# An antibody Fv against a bacterial HIT domain-containing protein

We start with an antibody Fv whose heavy and light chains sit side by side on a bacterial HIT domain-containing protein, covering a patch made mostly of loops and a strand. All the structures and binding effects we discuss are computed, and none is measured at the bench.

The target: MNDCIFCKIADKTIPSMTVYEDKNTLVFMDTAMDVDGHILVIPRVHAKNILDCDEETLSHLMSTVKKISRHLVNSCGYEGVNLLNASGESAGQSVGHFHIHIVPRKKGDNIDAWPHFNGAEHDTKEMFRKLVIK

The starting design: VH: EVQLVQSGAEVKKPGSSVKVSCKASGYIFSYPDISWVRQAPGQGLEWMGEILPIFDLTYYAQKFQGRVTITADESTSTAYMELSSLRSEDTAVYYCARLQPVVPENGPYWGQGTLVTVSS VL: NFMLTQPHSVSESPGKTVTISCTRSSGSIDDFFVQWYQQRPGSAPTTVIYRDNKRPSGVPDRFSGSIDSSSNSASLTISGLKTEDEADYYCQSYKNGPHDYVFGGGTKLTVL

This is the structural model for those sequences.
Amino acid sequence: MNDCIFCKIADKTIPSMTVYEDKNTLVFMDTAMDVDGHILVIPRVHAKNILDCDEETLSHLMSTVKKISRHLVNSCGYEGVNLLNASGESAGQSVGHFHIHIVPRKKGDNIDAWPHFNGAEHDTKEMFRKLVIK
Amino acid sequence: EVQLVQSGAEVKKPGSSVKVSCKASGYIFSYPDISWVRQAPGQGLEWMGEILPIFDLTYYAQKFQGRVTITADESTSTAYMELSSLRSEDTAVYYCARLQPVVPENGPYWGQGTLVTVSS
Amino acid sequence: NFMLTQPHSVSESPGKTVTISCTRSSGSIDDFFVQWYQQRPGSAPTTVIYRDNKRPSGVPDRFSGSIDSSSNSASLTISGLKTEDEADYYCQSYKNGPHDYVFGGGTKLTVL
């Protein structure tokens, strides 16, 4: 909590280039300079990732993601967005505060945000039996 | 203790410009937001605009867009507000203030105000 | 047309409690934080409440802020009124986003 950089950004002890905020959600520029328009959307309430986020916080977060995505397409001249999230170390989560990346997209931008997978090891019916909620 | 100290009162003619300064003292500026708010005699508070000096970002109220310019000089910890094409209705006390909702130790502060009188 | 509406004036006796309302004309009061400022005659404003209900250092705990979703309003409550509380009080919030500041019209508190 006290060591969380995103909590400090949300309470304004660390400044950010804020794109939007309300009582539940903060939207700010990622500063890594990896792609044009890289935006982060976070809940103000600390949650590690989607696995421990409460329903009300998640609902407000996703409503804000929708608002920002529409703004990028309707007002900023983009044609689409990618929404990226990592929950857990194996998925590449490096900051332990729930955040969704928004990457604005248009034709010819040369961004590779859709990875190539090497194929499945198990057939789809086998995986269905493992994953179905009973 | 943190103070926002503003430049002194000014008397201006219609059509001219005024530039008010706001110097932060007793505070190390890494993250000041500086807003400008005015108050005409007997009236309420009116937000004019703000600057976030660390990002060199400015925002203006629509009413003042095109007439107000807000700048900052981080080396002197001073923000400036310049209002052009002055009219008699611009007679007001002009405040600089830190209005962002922050934790108590970086809490909101107001300058003492600068009276600008616009008269022939 | 967005407004934060406050009563023009309120009055109450020393030692009593007063509540000043701030009603949002459009959108939800629950979306953006409300701040409250006190301005004594001849003085600059000072902040008494930020982020709906937080007090800056040095503000006595008899000042409190609250939100009422059903009436789409915020309230400043001052208990144990003192004569030095006589001032103008302004609420402030945001119309569309974090850089779209709006002040309420102000409320003159008289302590009789």
């Amino acid at each position: 909590m006290n060591d969380c950089i995103f909590c400090k950004i949300a309470d304004k002890t660390i400044p950010s280039m804020t794109v939007y905020e309300d009582k539940n959600t903060l939207v700010f520029m990622d500063t890594a300079m990896d792609v044009d328009g890289h935006i982060l959307v976070i809940p103000r309430v600390h949650a590690k990732n989607i696995l421990d986020c409460d329903e009300e916080t998640l609902s407000h977060l996703m409503s804000t993601v929708k608002k920002i995505s529409r703004h990028l397409v309707n007002s900023c001249g983009y044609e689409g967005v990618n929404l990226l999230n990592a929950s857990g170390e194996s998925a590449g989560q490096s900051v332990g505060h729930f955040h969704i990346h928004i990457v604005p997209r248009k034709k010819g931008d040369n961004i590779d945000a859709w990875p190539h997978f090497n194929g499945a090891e198990h057939d789809t019916k086998e995986m269905f039996r493992k994953l179905v909620i009973k | 203790e943190v103070q926002l100290v503003q430049s002194g009162a000014e008397v201006k003619k219609p059509g001219s410009s005024v530039k008010v300064s706001c110097k932060a003292s007793g505070y190390i500026f890494s993250y000041p937001d500086i807003s400008w708010v005015r108050q005409a005699p007997g009236q309420g508070l009116e937000w004019m605009g703000e600057i976030l000096p660390i990002f060199d970002l400015t925002y203006y109220a629509q009413k003042f867009q095109g007439r107000v310019t807000i700048t900052a000089d981080e080396s002197t910890s001073t923000a400036y507000m310049e209002l052009s094409s002055l009219r008699s209705e611009d007679t007001a006390v002009y405040y600089c203030a830190r209005l962002q909702p922050v934790v108590p130790e970086n809490g909101p502060y107001w300058g003492q105000g600068t009276l600008v009188t616009v008269s022939s | 047309n967005f407004m934060l509406t406050q009563p023009h004036s309120v009055s109450e006796s020393p030692g009593k409690t007063v509540t000043i309302s701030c009603t949002r004309s459009s959108g939800s009061i629950d979306d953006f934080f409300v701040q409250w400022y006190q301005q004594r005659p001849g003085s600059a404003p000072t902040t008494v409440i930020y982020r709906d209900n937080k007090r800056p250092s040095g503000v006595p705990d008899r000042f409190s802020g609250s939100i009422d979703s059903s009436s789409n309003s915020a309230s400043l409550t001052i208990s144990g009124l003192k004569t030095e509380d006589e001032a103008d009080y302004y609420c402030q919030s945001y119309k569309n986003g974090p850089h779209d500041y709006v002040f309420g019209g102000g409320t003159k508190l008289t302590v009789l």

Residues are numbered sequentially along each chain, without an antibody numbering scheme. Heavy Y31, I54 and F55 gather around target P15, while CDR-H3 reaches target D11, K12 and T13. The light chain covers target Y20 through K23 and lies near target R44.

## The target's P15 patch and K23

Our first mutant is heavy F55K, in CDR-H2. According to the prediction, it binds the target far worse than the starting design, our incumbent. The phenylalanine lies against target P15, S16 and M17, whereas with lysine the antibody cannot be placed reliably. Proline and methionine offer a greasy surface, which probably suits a flat ring much better than a flexible, charged side chain.

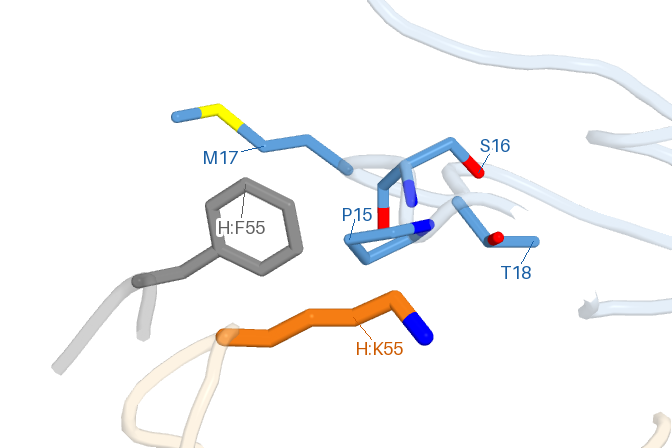
Heavy F55K beside target P15, S16, M17 and T18, with the old side chain gray, the new one orange and the target's residues blue. These views use one predicted model apiece and draw its polar contacts as dashes; some don't hold up in repeat predictions, and the text doesn't count them.

Next is light D30Y, in CDR-L1. Its predicted affinity, set against the incumbent, comes out even. The aspartate only grazes target K23. With tyrosine, this position makes a backbone hydrogen bond to that lysine, and light H99 gains a hydrogen bond to the backbone of target T18. These additions bring no clear benefit, so we keep the aspartate.

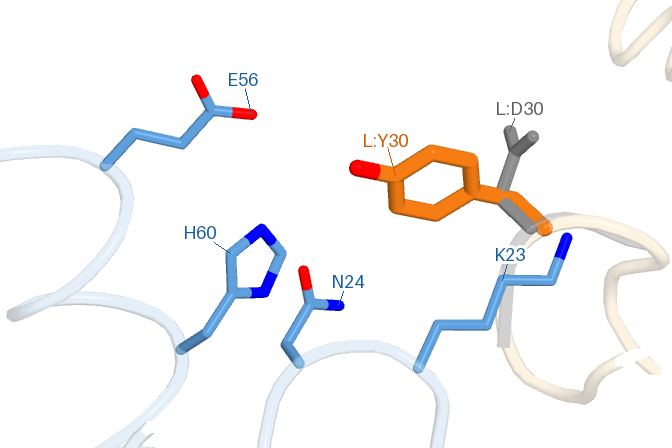
Light D30Y with target K23, N24, E56 and H60.

Following heavy F55E, we expect the target to be bound far worse than by the incumbent. The ring's contacts with target P15, S16 and M17 give way to an uncertain binding mode. A negative charge fares poorly here just as a positive one does, which suggests that the trouble lies in losing nonpolar packing.

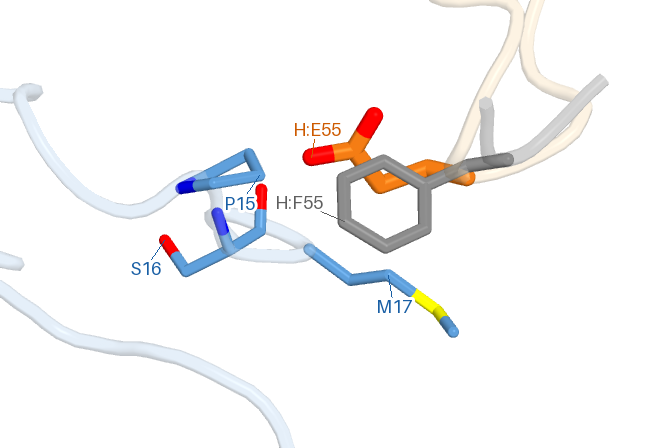
Heavy F55E, laid onto the earlier design's pose, with target P15, S16 and M17.

The light D52Q mutant, in CDR-L2, looks in the prediction like a far worse binder than the incumbent. The aspartate forms a salt bridge with target K23, and with glutamine no dependable complex emerges. Glutamine can still form hydrogen bonds, but it is longer and neutral, so the missing charge pair is the likely cause. We stay with the starting design.

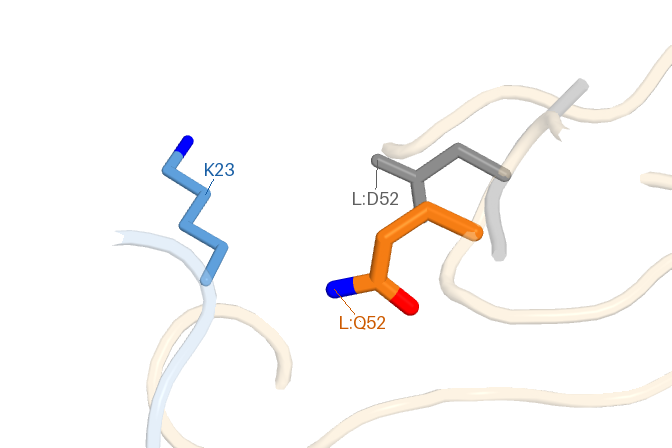
Light D52Q with target K23.

## CDR-H3 and the aromatic contacts

Now take heavy V102P. There is reason to expect that it makes binding to the target stronger. Proline rests against target K12 as valine does, but its neighbor, heavy V103, gains a backbone-to-backbone hydrogen bond with target D11. Because proline restricts the backbone, it may hold CDR-H3 in a shape that favors this bond. This mutant becomes the incumbent.

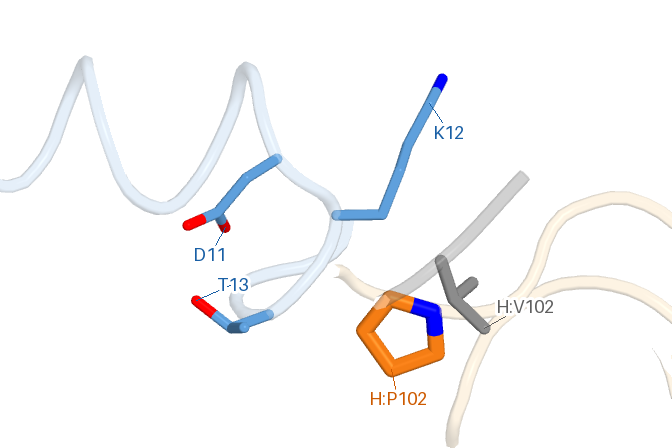
Heavy V102P with target D11, K12 and T13.

On that background we try light F33G, in CDR-L1. The prediction has it binding far worse than the incumbent. The phenylalanine presses against target K23, and with glycine the antibody's placement becomes doubtful. Remember that lysine has a long hydrocarbon stem beneath its charge. Glycine offers no side chain to cover it and may also loosen the loop.

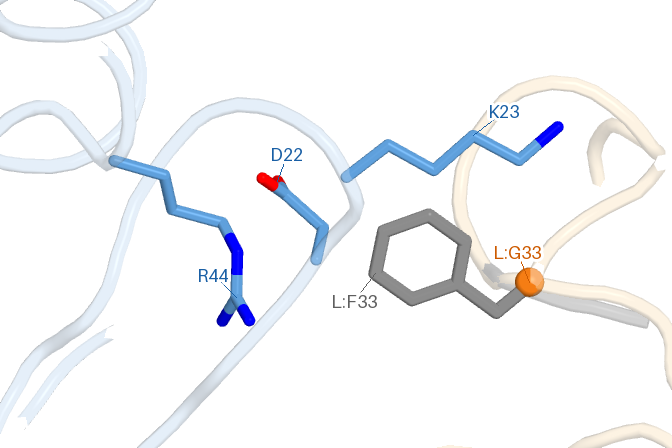
Light F33G with target D22, K23 and R44.

Back in CDR-H2, we have heavy F55D. Its computed affinity comes out far behind the incumbent's. Packing against target P15, S16 and M17 is again replaced by an arrangement we cannot trust. Short, charged aspartate fits the same reading as lysine and glutamate: this patch seems to prefer a large nonpolar partner.

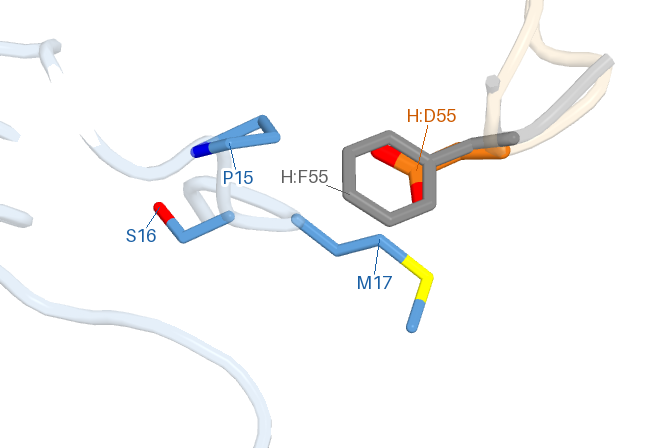
Heavy F55D, laid onto the earlier design's pose, with target P15, S16 and M17.

## The light chain near target E21 and R44

With light P98L, in CDR-L3, the target is predicted to be bound about as well as by the incumbent. Proline touches target T18, Y20 and E21, while leucine keeps T18 and E21 but lets go of Y20. Another nonpolar side chain apparently serves here, though without advantage, and the proline stays.

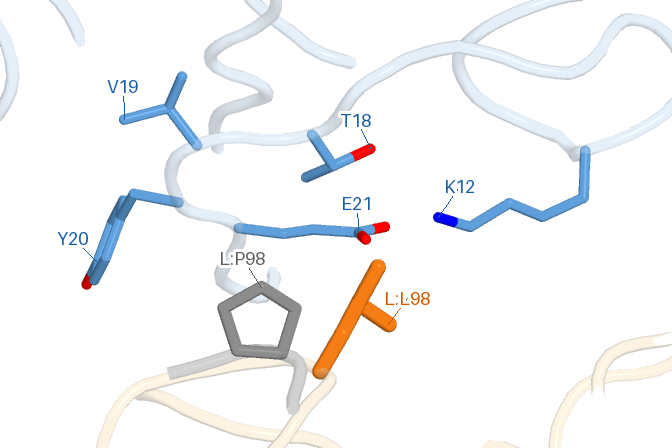
Light P98L with target K12, T18, V19, Y20 and E21.

As modelled, light R51N, in CDR-L2, looks like neither a better nor a worse binder than the incumbent. The arginine puts a positive charge near target R44, whereas asparagine makes no lasting target contact. Meanwhile, heavy V103 loses its backbone hydrogen bond with target D11. That loss might offset the relief from repulsion, or the repulsion may simply be mild. We retain the arginine.

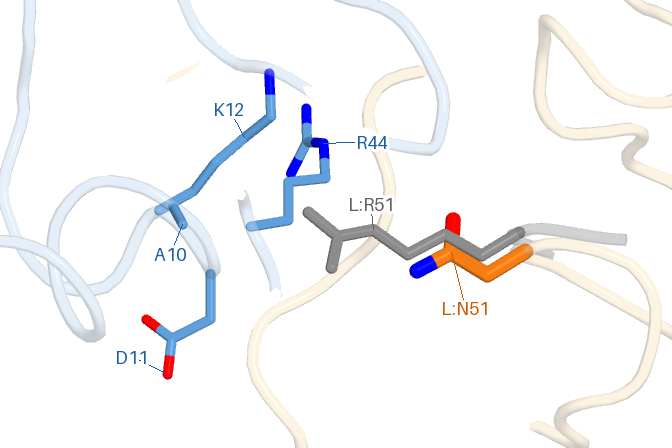
Light R51N with target A10, D11, K12 and R44.

Then comes light Y94L, in CDR-L3, and we have reason to expect stronger binding than with the incumbent. The tyrosine has no consistent contact with the target, and leucine only brushes target E21. Elsewhere, light P98 picks up target V19, while heavy P102 loses its packing on target K12. These contacts do not clearly explain the gain, although the loop may settle differently. The incumbent now carries light Y94L alongside heavy V102P.

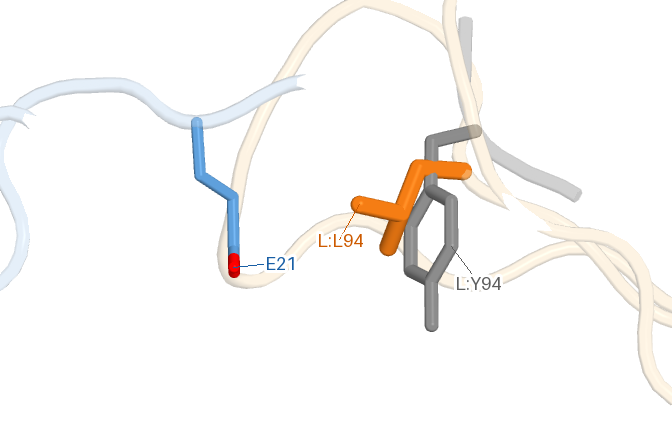
Light Y94L with target E21.

## The heavy chain near target K12 and P15

We turn to heavy P32H, in CDR-H1. According to the prediction, this mutant binds better than the incumbent. Proline has no stable hold on the target, but histidine hydrogen-bonds to the backbone of target K12. Heavy P102 also regains its packing on that lysine, while heavy Y31 loses contact with target T13 and light H99 loses a hydrogen bond to the backbone of target T18. The firmer grip around target K12 plausibly outweighs those losses. We carry the substitution forward.

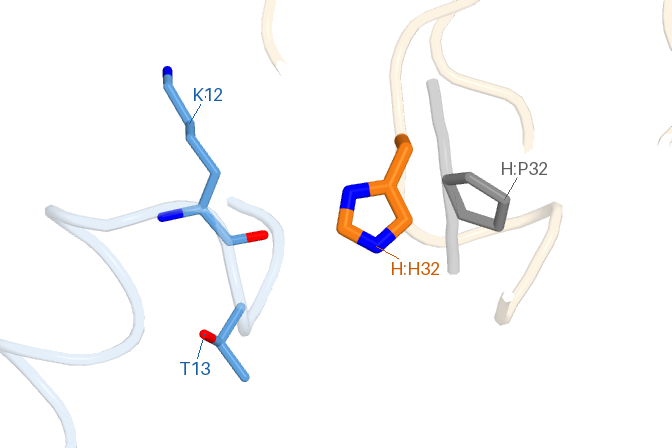
Heavy P32H with target K12 and T13.

For heavy I54V, in CDR-H2, the computed affinity comes out level with the new incumbent's. Both isoleucine and valine lean on target P15. The extra carbon of isoleucine seems to add little, and the incumbent is unchanged.

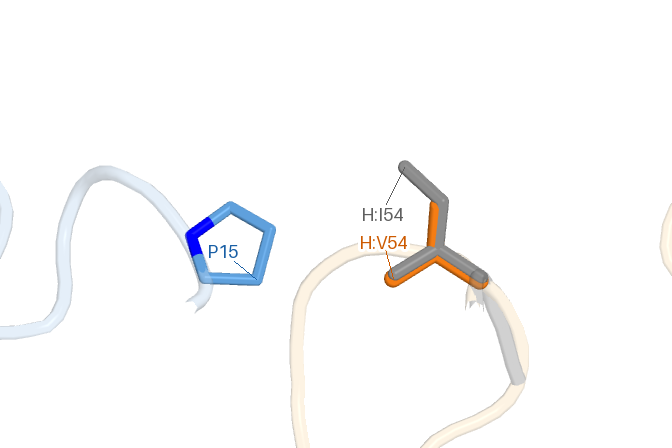
Heavy I54V with target P15.

Following heavy P101V, in CDR-H3, the target is expected to be bound about as well as by the incumbent. Neither residue engages the target consistently, which may be why the exchange matters so little. We leave the proline in place.

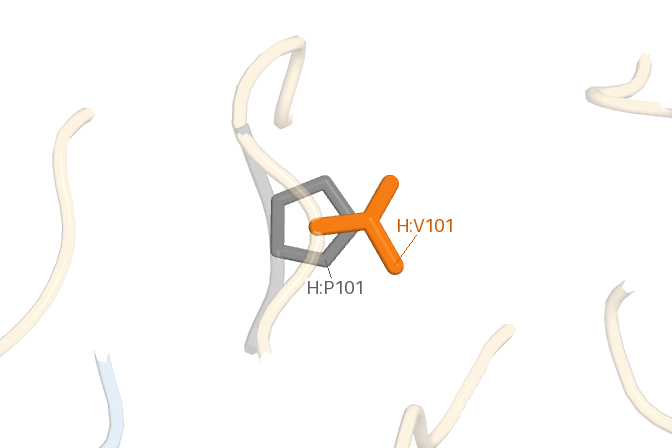
Heavy P101V, with no target residue close enough to be drawn.

Heavy Y31W, in CDR-H1, looks in the prediction like no better and no worse a binder than the incumbent. Tyrosine and tryptophan each sit against target P15. Presumably the smaller ring already covers the useful surface, and we keep the tyrosine.

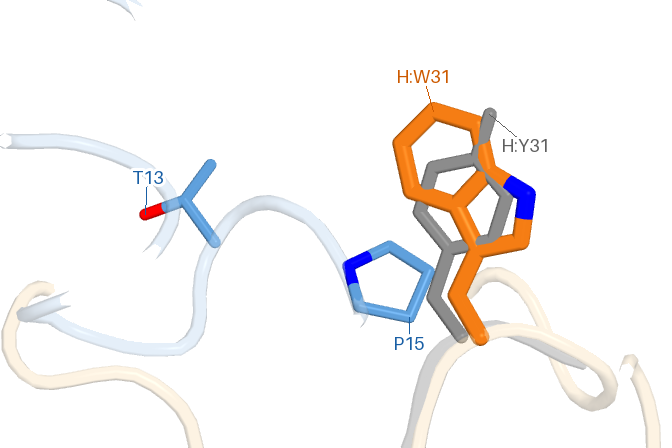
Heavy Y31W with target T13 and P15.

## The whole interface

The best design of the series combines heavy P32H/V102P with light Y94L. It is predicted to bind far better than the starting design, and its interface is modelled with confidence.

Its sequence: VH: EVQLVQSGAEVKKPGSSVKVSCKASGYIFSYHDISWVRQAPGQGLEWMGEILPIFDLTYYAQKFQGRVTITADESTSTAYMELSSLRSEDTAVYYCARLQPPVPENGPYWGQGTLVTVSS VL: NFMLTQPHSVSESPGKTVTISCTRSSGSIDDFFVQWYQQRPGSAPTTVIYRDNKRPSGVPDRFSGSIDSSSNSASLTISGLKTEDEADYYCQSLKNGPHDYVFGGGTKLTVL

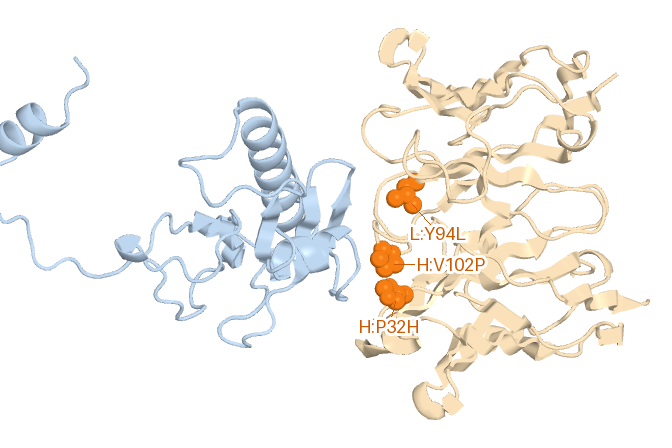
The whole final complex, with the target pale blue, the binder pale orange and the side chains that differ from the start as orange spheres.

So what does this target want from a binder? The predictions favor two anchors. One is nonpolar cover for target P15 through M17, centered on phenylalanine at heavy 55 and flanked by tyrosine or tryptophan at heavy 31 and isoleucine or valine at heavy 54. The other surrounds target K23, with aspartate at light 52 to pair with its charge, phenylalanine at light 33 to pack against it, and backbone hydrogen bonds from light I29 and D31.

Beyond these, the predictions favor hydrogen bonds to the target's backbone at D11 and K12, which come with proline at heavy 102 and histidine at heavy 32, respectively. They also prefer leucine to tyrosine at light 94, for less obvious reasons. They argue against putting a charge at heavy 55, neutralizing light 52 or stripping the ring from light 33.